The target is the glutamate-rich protein GrpB.

Target sequence: MRKVIVESYNEDWVHKFNEEKNLLHHIFGDELVAIHHIGSTSVPGLSAKPIIDVMPVAKNIRHIDHYNEAMKDIGYEPMGEFGIKNRRFFRKGGEDRSHHIHVFEEGSPDVDRHLAFRDYLRKHDHVAKEYGELKEKLAKQYPHDMEAYIAGKEQLVKDIEQKALSWYRK

Starting binder sequence: QNGPMDVESEQDLNEIYYKRIKALEKGLEEEIDKMLDEKQSKLSLYQAENIENLIKQMVREKPKDYYKEALKIVQRHVKKKRQ

Backbone model:
Amino acid sequence: MRKVIVESYNEDWVHKFNEEKNLLHHIFGDELVAIHHIGSTSVPGLSAKPIIDVMPVAKNIRHIDHYNEAMKDIGYEPMGEFGIKNRRFFRKGGEDRSHHIHVFEEGSPDVDRHLAFRDYLRKHDHVAKEYGELKEKLAKQYPHDMEAYIAGKEQLVKDIEQKALSWYRK
Amino acid sequence: QNGPMDVESEQDLNEIYYKRIKALEKGLEEEIDKMLDEKQSKLSLYQAENIENLIKQMVREKPKDYYKEALKIVQRHVKKKRQ
């Protein structure tokens, strides 16, 4: 059974992101518009699963398939869309997952959605603290039940994202 | 489709669904092999009901697409074993 692991914020997560950012700039080159640190590891003070979520923004998402072998060479599994339309997903670390790469095309609503969520939590420390404490509680309560963990935080996450998008669009 | 949800939760759910599909595929193949080892050239009604119940038990969400995919896997596996 996969264990639900939630750790206190680790300053090294920014370093791990920057290392990956440099590797991805080298691989994707002129295809990139930007590379963002997203997800909970991108929010100082927020407890998170220790998996670094990285969002490269590409000019043309279909071109990303040309780089699958280069991504393999640095330890990633290319997963295609993996259930999210118009994404290219890459994962690293096998069972000890370390990084998730979510590539979206410039102009995708998914880019705004993930940036809004991150930026809102960065700006609103009390919300980030509340969310982190809920995740820690749920991980203790459901250490071997990822679905129950996700279900337990679902309403708060929906509320945060709705507020974040409204705030971000102002 | 992917409504308001953080990136971690979306990805965790996608991985859960992927694992369920793979487990269903493996479980169906194993059940078919077990039944064919009884040296039957055709599935009996009894064996067909066991396969159908396995599909229903292994699929937590039951969109028609998952059920149809499971049946395709069963049909291909049975055809391969008969040759």

All structures and changes in binding described here are computed predictions, not measurements.

## Design 1: D6N + Y18K

D6N + Y18K removes a negative charge from the binder's N-terminal loop and replaces an aromatic ring in helix 1 with lysine. The starting binder cannot be placed reliably on the target, so neither original residue has known partners. When the pair is applied, contact with the target should weaken. The placement remains uncertain, and the parent sequence is kept.

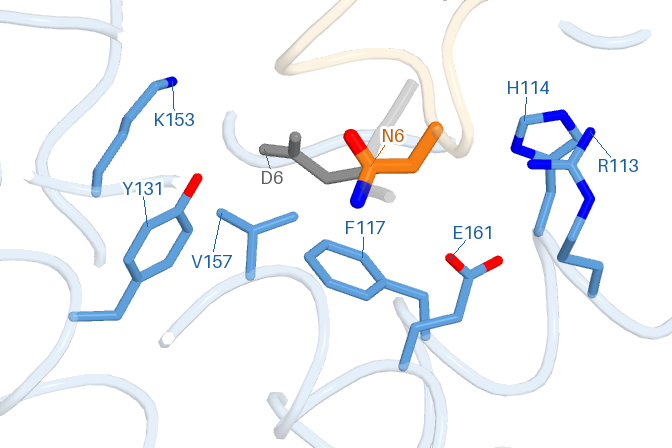
D6N near target Phe117, Tyr131 and Val157, with the old side chain gray, the new one orange and target residues blue. The close-ups each come from a single predicted structure, whose polar contacts are dashed; the text follows the consensus of the predictions, so the two can differ.

## Design 2: E8R + E15D

E8R + E15D reverses one charge in helix 1 and shortens another acidic side chain, both without assignable contacts. In the prediction, the pair hurts binding. No dependable arrangement emerges to show why.

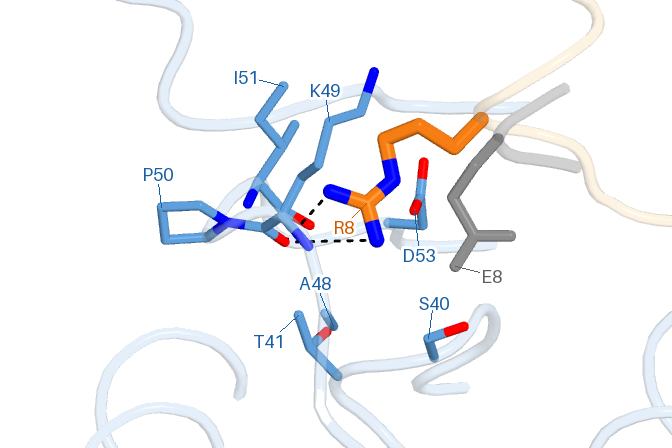
E8R near target Ser40, Lys49 and Asp53.

## Design 3: E8L + Q11M

E8L + Q11M makes two polar residues of helix 1 hydrophobic, their partners again unknown. Versus the parent sequence, this variant is probably the weaker binder. The added nonpolar surface yields no well-defined complex.

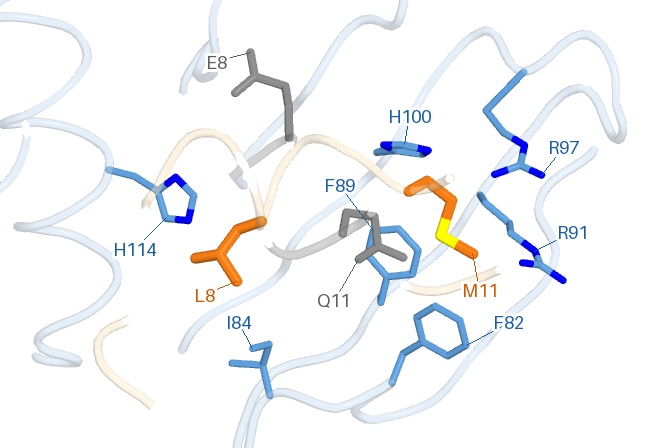
Q11M and E8L near target Phe82, Phe89 and His100.

## Design 4: E8F

E8F alone exchanges the binder's Glu8, still without an established partner, for an aromatic residue. Predicted affinity turns out lower. The binding mode stays unresolved, but since arginine and leucine also appear in weaker designs, the acid may be worth keeping.

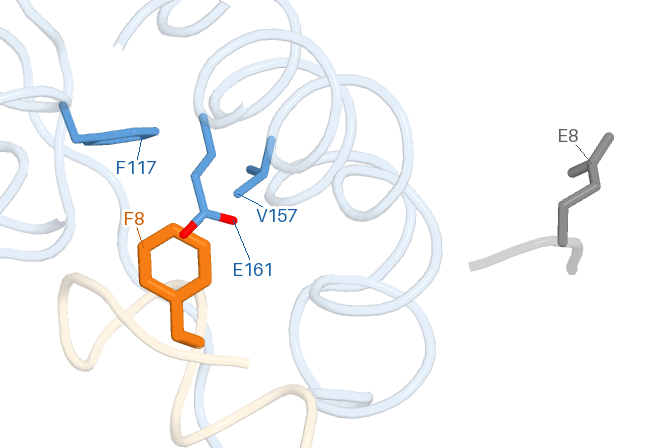
E8F near target Phe117, Val157 and Glu161, with the old binder superimposed on the new pose.

## Design 5: D6M + E8F

D6M + E8F replaces two nearby binder acids, neither with known contacts, by hydrophobic residues. With both applied, contact with the target should weaken. The model again offers no trustworthy interface, and the starting binder remains the parent sequence.

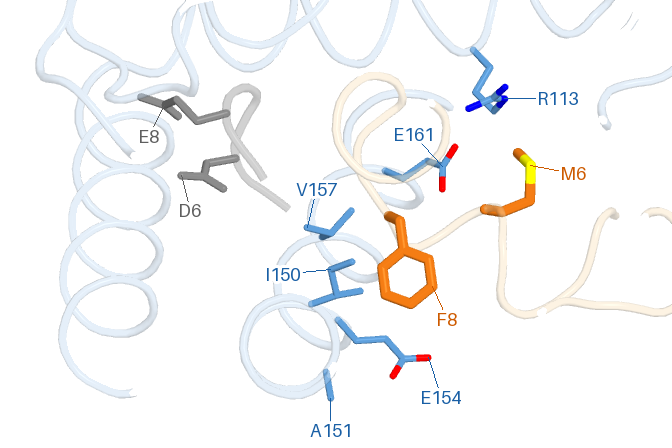
E8F and D6M near target Ile150, Glu154 and Val157, with the old binder superimposed on the new pose.

## Design 6: N14L + R20Y

N14L + R20Y puts leucine and tyrosine into helix 1, in place of residues whose contacts are undetermined. The pair greatly helps modelled binding and becomes the parent sequence.

The binder now has a defined position, with Leu14 resting against Phe82, Gly83 and Ile84 in a target loop. Tyr20 makes no persistent contact. Covering this nonpolar patch with leucine plausibly anchors the helix, although the two substitutions are not tested separately.

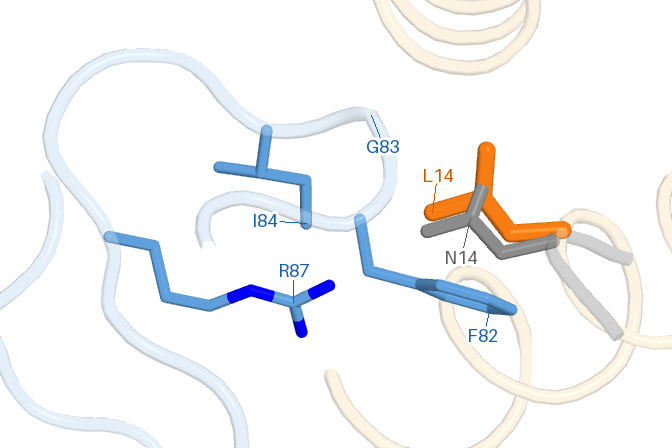
N14L beside target Phe82, Gly83, Ile84 and Arg87.

## Design 7: L14E + Y46A

L14E + Y46A alters the binder's Leu14, which covers the target's Phe82–Ile84 patch, and Tyr46 in helix 3, which hydrogen-bonds to target Arg113. Versus the parent sequence, the variant is probably a far weaker binder.

Glu14 still touches target Phe82 and forms salt bridges with Arg91 and Arg97, but leaves Gly83 and Ile84. Ala46 has no lasting partner. The binder shifts, and its Met5 loses target Ile150 and Glu154. The new charge pairs apparently cannot repay the lost packing and hydrogen bonding.

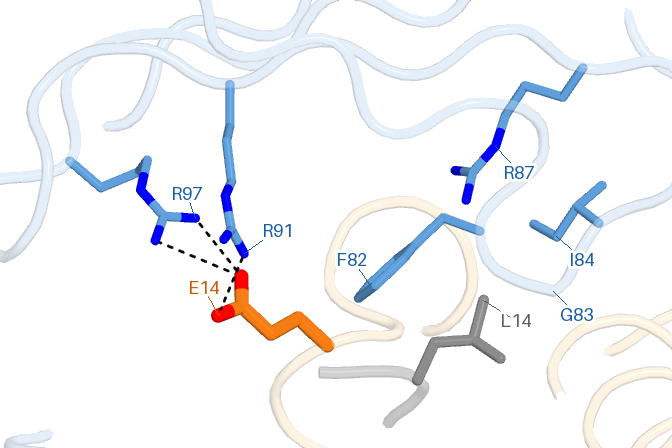
L14E beside target Phe82, Ile84, Arg91 and Arg97.

## Design 8: I16V + P63N

I16V + P63N trims the binder's Ile16, which lies against target Met146 and Glu147, and replaces Pro63, a loop residue without regular target contact. Computed affinity turns out higher, and both substitutions are carried forward.

Val16 retains only target Met146, while Asn63 stays uninvolved. Elsewhere, binder Asp6 gains packing against target Tyr131. The helix may seat better with a smaller side chain, but the loop change could equally contribute.

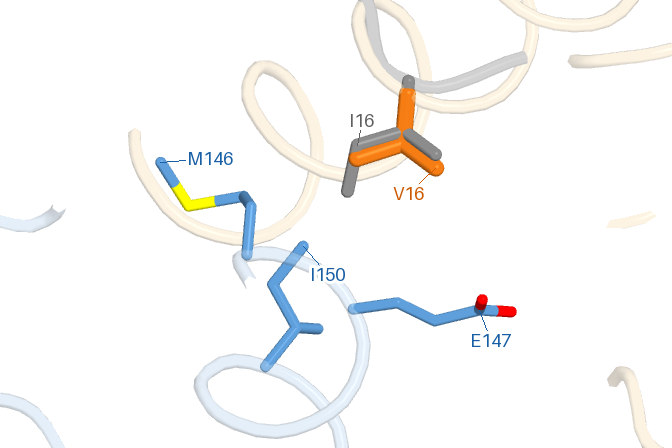
I16V beside target Met146, Glu147 and Ile150.

## Design 9: D33Y

D33Y replaces an aspartate in helix 2 that has no sustained contact with the target. When it is applied, the interaction should strengthen, so this design becomes the parent sequence. Tyr33 does not engage the target either, and contacts leave the gain unexplained. One possibility is a steadier fold, since aspartate is a poor helix former.

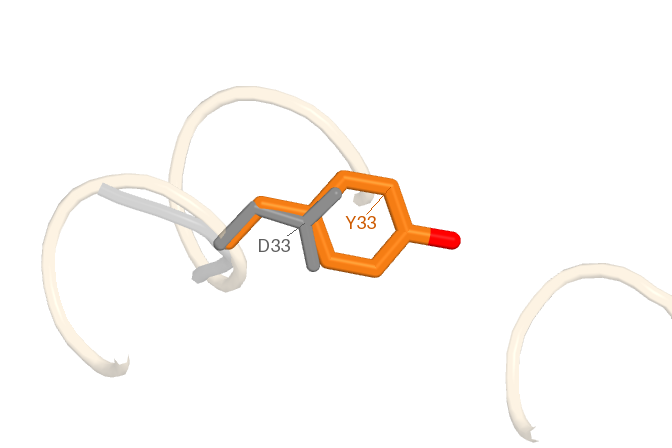
D33Y, with no target residue close enough to be drawn.

## Design 10: Q11T

Q11T shortens the binder's Gln11, which hydrogen-bonds to target Arg87 and lies against Phe89 and His102. The substitution neither helps nor hurts predicted binding appreciably, and is not adopted.

Thr11 keeps the same partners, suggesting that a small hydroxyl-bearing residue suffices. Nearby contacts lapse with little apparent cost: binder Asp6 no longer packs against target Tyr131, Val7 leaves target Ile38, and Glu8 loses its salt bridge to target Lys135.

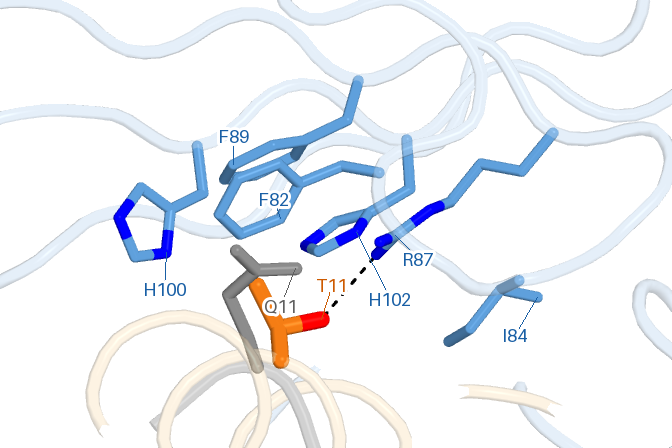
Q11T beside target Arg87, Phe89 and His102.

## Design 11: E10R + L14T

E10R + L14T reverses the charge of binder Glu10, which has no consistent partner, and replaces Leu14 on the target's nonpolar loop. Against the parent sequence, this variant is expected to bind much more weakly.

Arg10 reaches target Ile84 and pairs with Asp110, but also approaches the positively charged Arg113. Thr14 touches only target Phe82, and binder Met5 again loses target Ile150 and Glu154. Both repulsion and poorer coverage of the loop may be responsible.

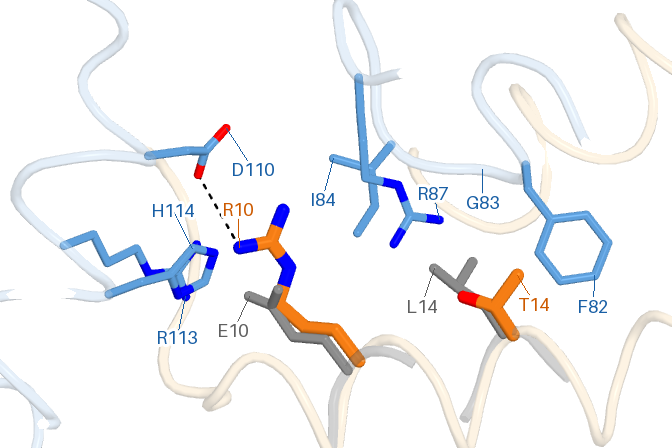
L14T and E10R beside target Phe82, Ile84, Asp110 and Arg113.

## Design 12: V16R

V16R introduces a long, positive side chain where binder Val16 touches target Met146. Predicted affinity turns out essentially unchanged, and valine stays.

Arg16 instead lies along target Glu147 and forms a salt bridge with it. Meanwhile, binder Asp12 loses its bridge to target Arg2, and Leu14 loses target Gly83. The gains and losses seem to cancel.

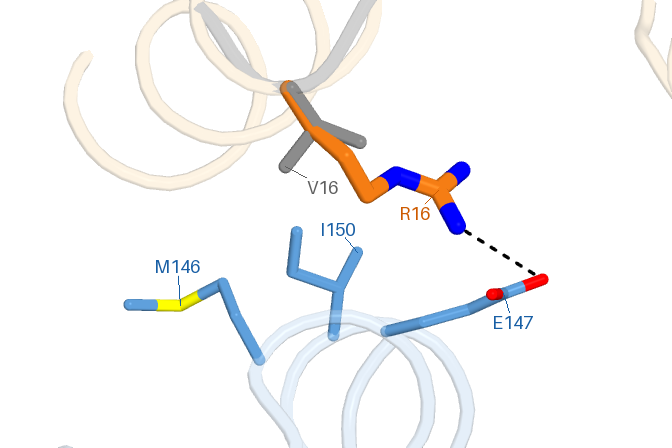
V16R beside target Met146, Glu147 and Ile150.

## Design 13: P4R + D12P

P4R + D12P removes binder Pro4, which rests on target Arg113, and Asp12, which forms salt bridges with target Arg2 and Lys49 and touches Met146 and Ile150. With these substitutions, contact with the target should weaken.

Arg4 still meets target Arg113, now bringing like charges together. Pro12 keeps only target Met146 and may distort helix 1. Either substitution could account for the decline, which new interactions, including binder Asp6 with target Lys153, do not offset.

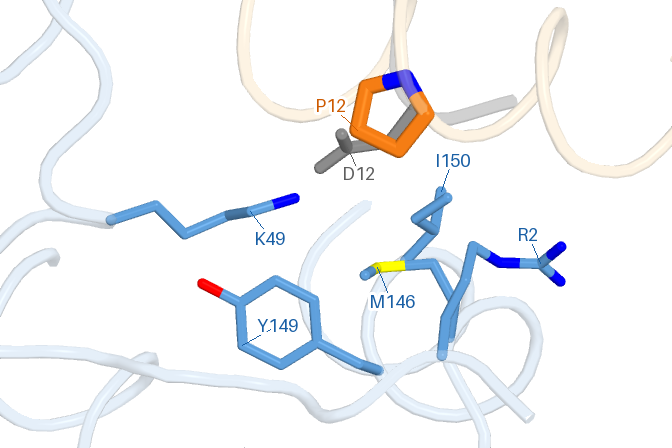
D12P beside target Arg2, Lys49, Met146 and Ile150.

## Design 14: Q11N

Q11N keeps the amide of binder Gln11, which meets target Arg87, Phe89 and His102, on a shorter side chain. Modelled binding is about the same, and the parent sequence stands.

Asn11 preserves the hydrogen bond and packing, although binder Asp6 again loses packing on target Tyr131, and Glu8 its bridge to target Lys135. As with threonine, a polar group seems to matter more here than its reach.

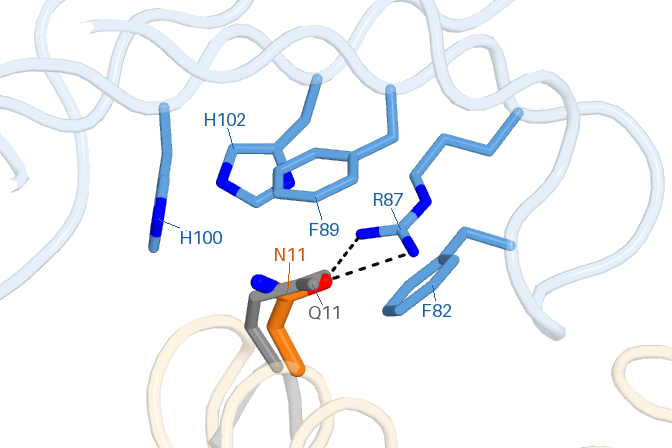
Q11N beside target Arg87, Phe89 and His102.

## Design 15: L13S + Q47K

L13S + Q47K replaces binder Leu13, which only grazes target Ile150, and Gln47 in helix 3, which hydrogen-bonds to target Glu154. Versus the parent sequence, the variant is probably much the weaker binder.

Ser13 remains marginal to the interface, and Lys47 makes no stable contact despite being opposite in charge to target Glu154. The N-terminal loop rearranges, with binder Pro4 moving from target Arg113 to Ala116, Phe117 and Ala164. The lost hydrogen bond may matter, as may serine's weaker support of helix 1.

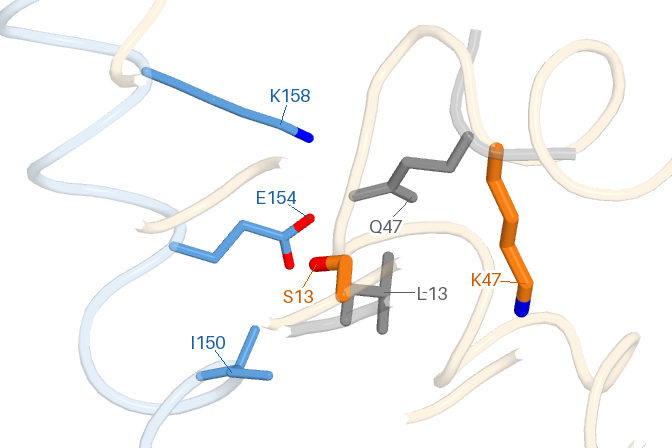
Q47K and L13S beside target Ile150, Glu154 and Lys158.

## Design 16: D6S + E15K

D6S + E15K removes two binder acids. Asp6 lies against target Phe117, Tyr131 and Val157 and hydrogen-bonds to Tyr131, while Glu15 touches target Phe82 and forms salt bridges with Arg2, Arg91 and Arg97. Predicted affinity turns out lower.

Ser6 loses target Tyr131 but gains a backbone hydrogen bond with Glu161. Lys15 gives up the salt bridges and sits near the like charge of target Arg2. Charge reversal beside these arginines is a likely cause, though its effect is not isolated.

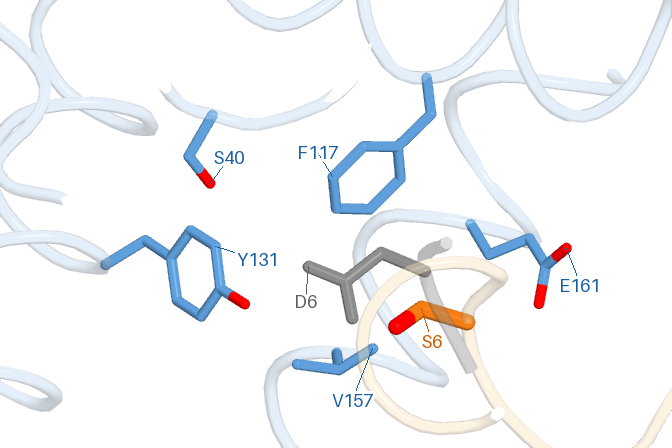
D6S beside target Phe117, Tyr131, Val157 and Glu161.

## The resulting binder

The best design is design 9, which carries N14L + I16V + R20Y + D33Y + P63N and is predicted to bind far better than the starting sequence, through a confidently modelled interface.

Final binder sequence: QNGPMDVESEQDLLEVYYKYIKALEKGLEEEIYKMLDEKQSKLSLYQAENIENLIKQMVREKNKDYYKEALKIVQRHVKKKRQ

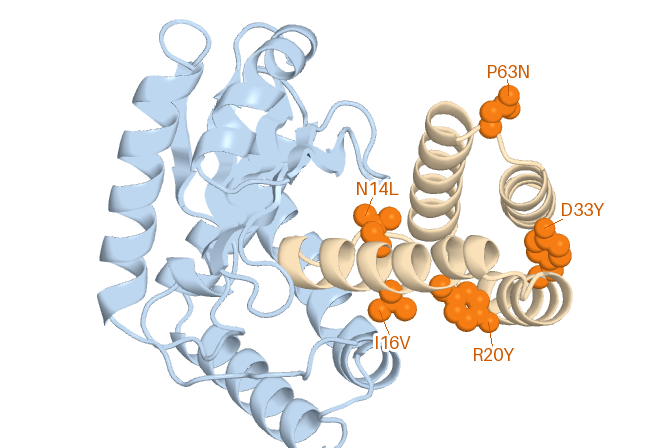
The final complex, with the target pale blue, the binder pale orange and side chains that differ from the start shown as orange spheres.

The predictions favor an interface carried by helix 1 and the loop before it. Binder position 14 suits a hydrophobic residue such as leucine over the target's Phe82–Ile84 loop, which Tyr18 and, from helix 3, Leu54 help cover at Phe82. Acids at binder positions 8, 12 and 15 complement the target's lysines and arginines. Binder position 11 accepts glutamine, asparagine or threonine facing target Arg87, and position 16 accepts valine or arginine. Binder Met5 and Asp6 fit against the target's helices, while Tyr46 and Gln47 supply hydrogen bonds to target Arg113 and Glu154.

The predictions disfavor polar residues at binder position 14, proline at 12, removal of those helix 3 hydrogen bonds, and positive charges near target Arg2 or Arg113, though each of these cautions rests on paired substitutions.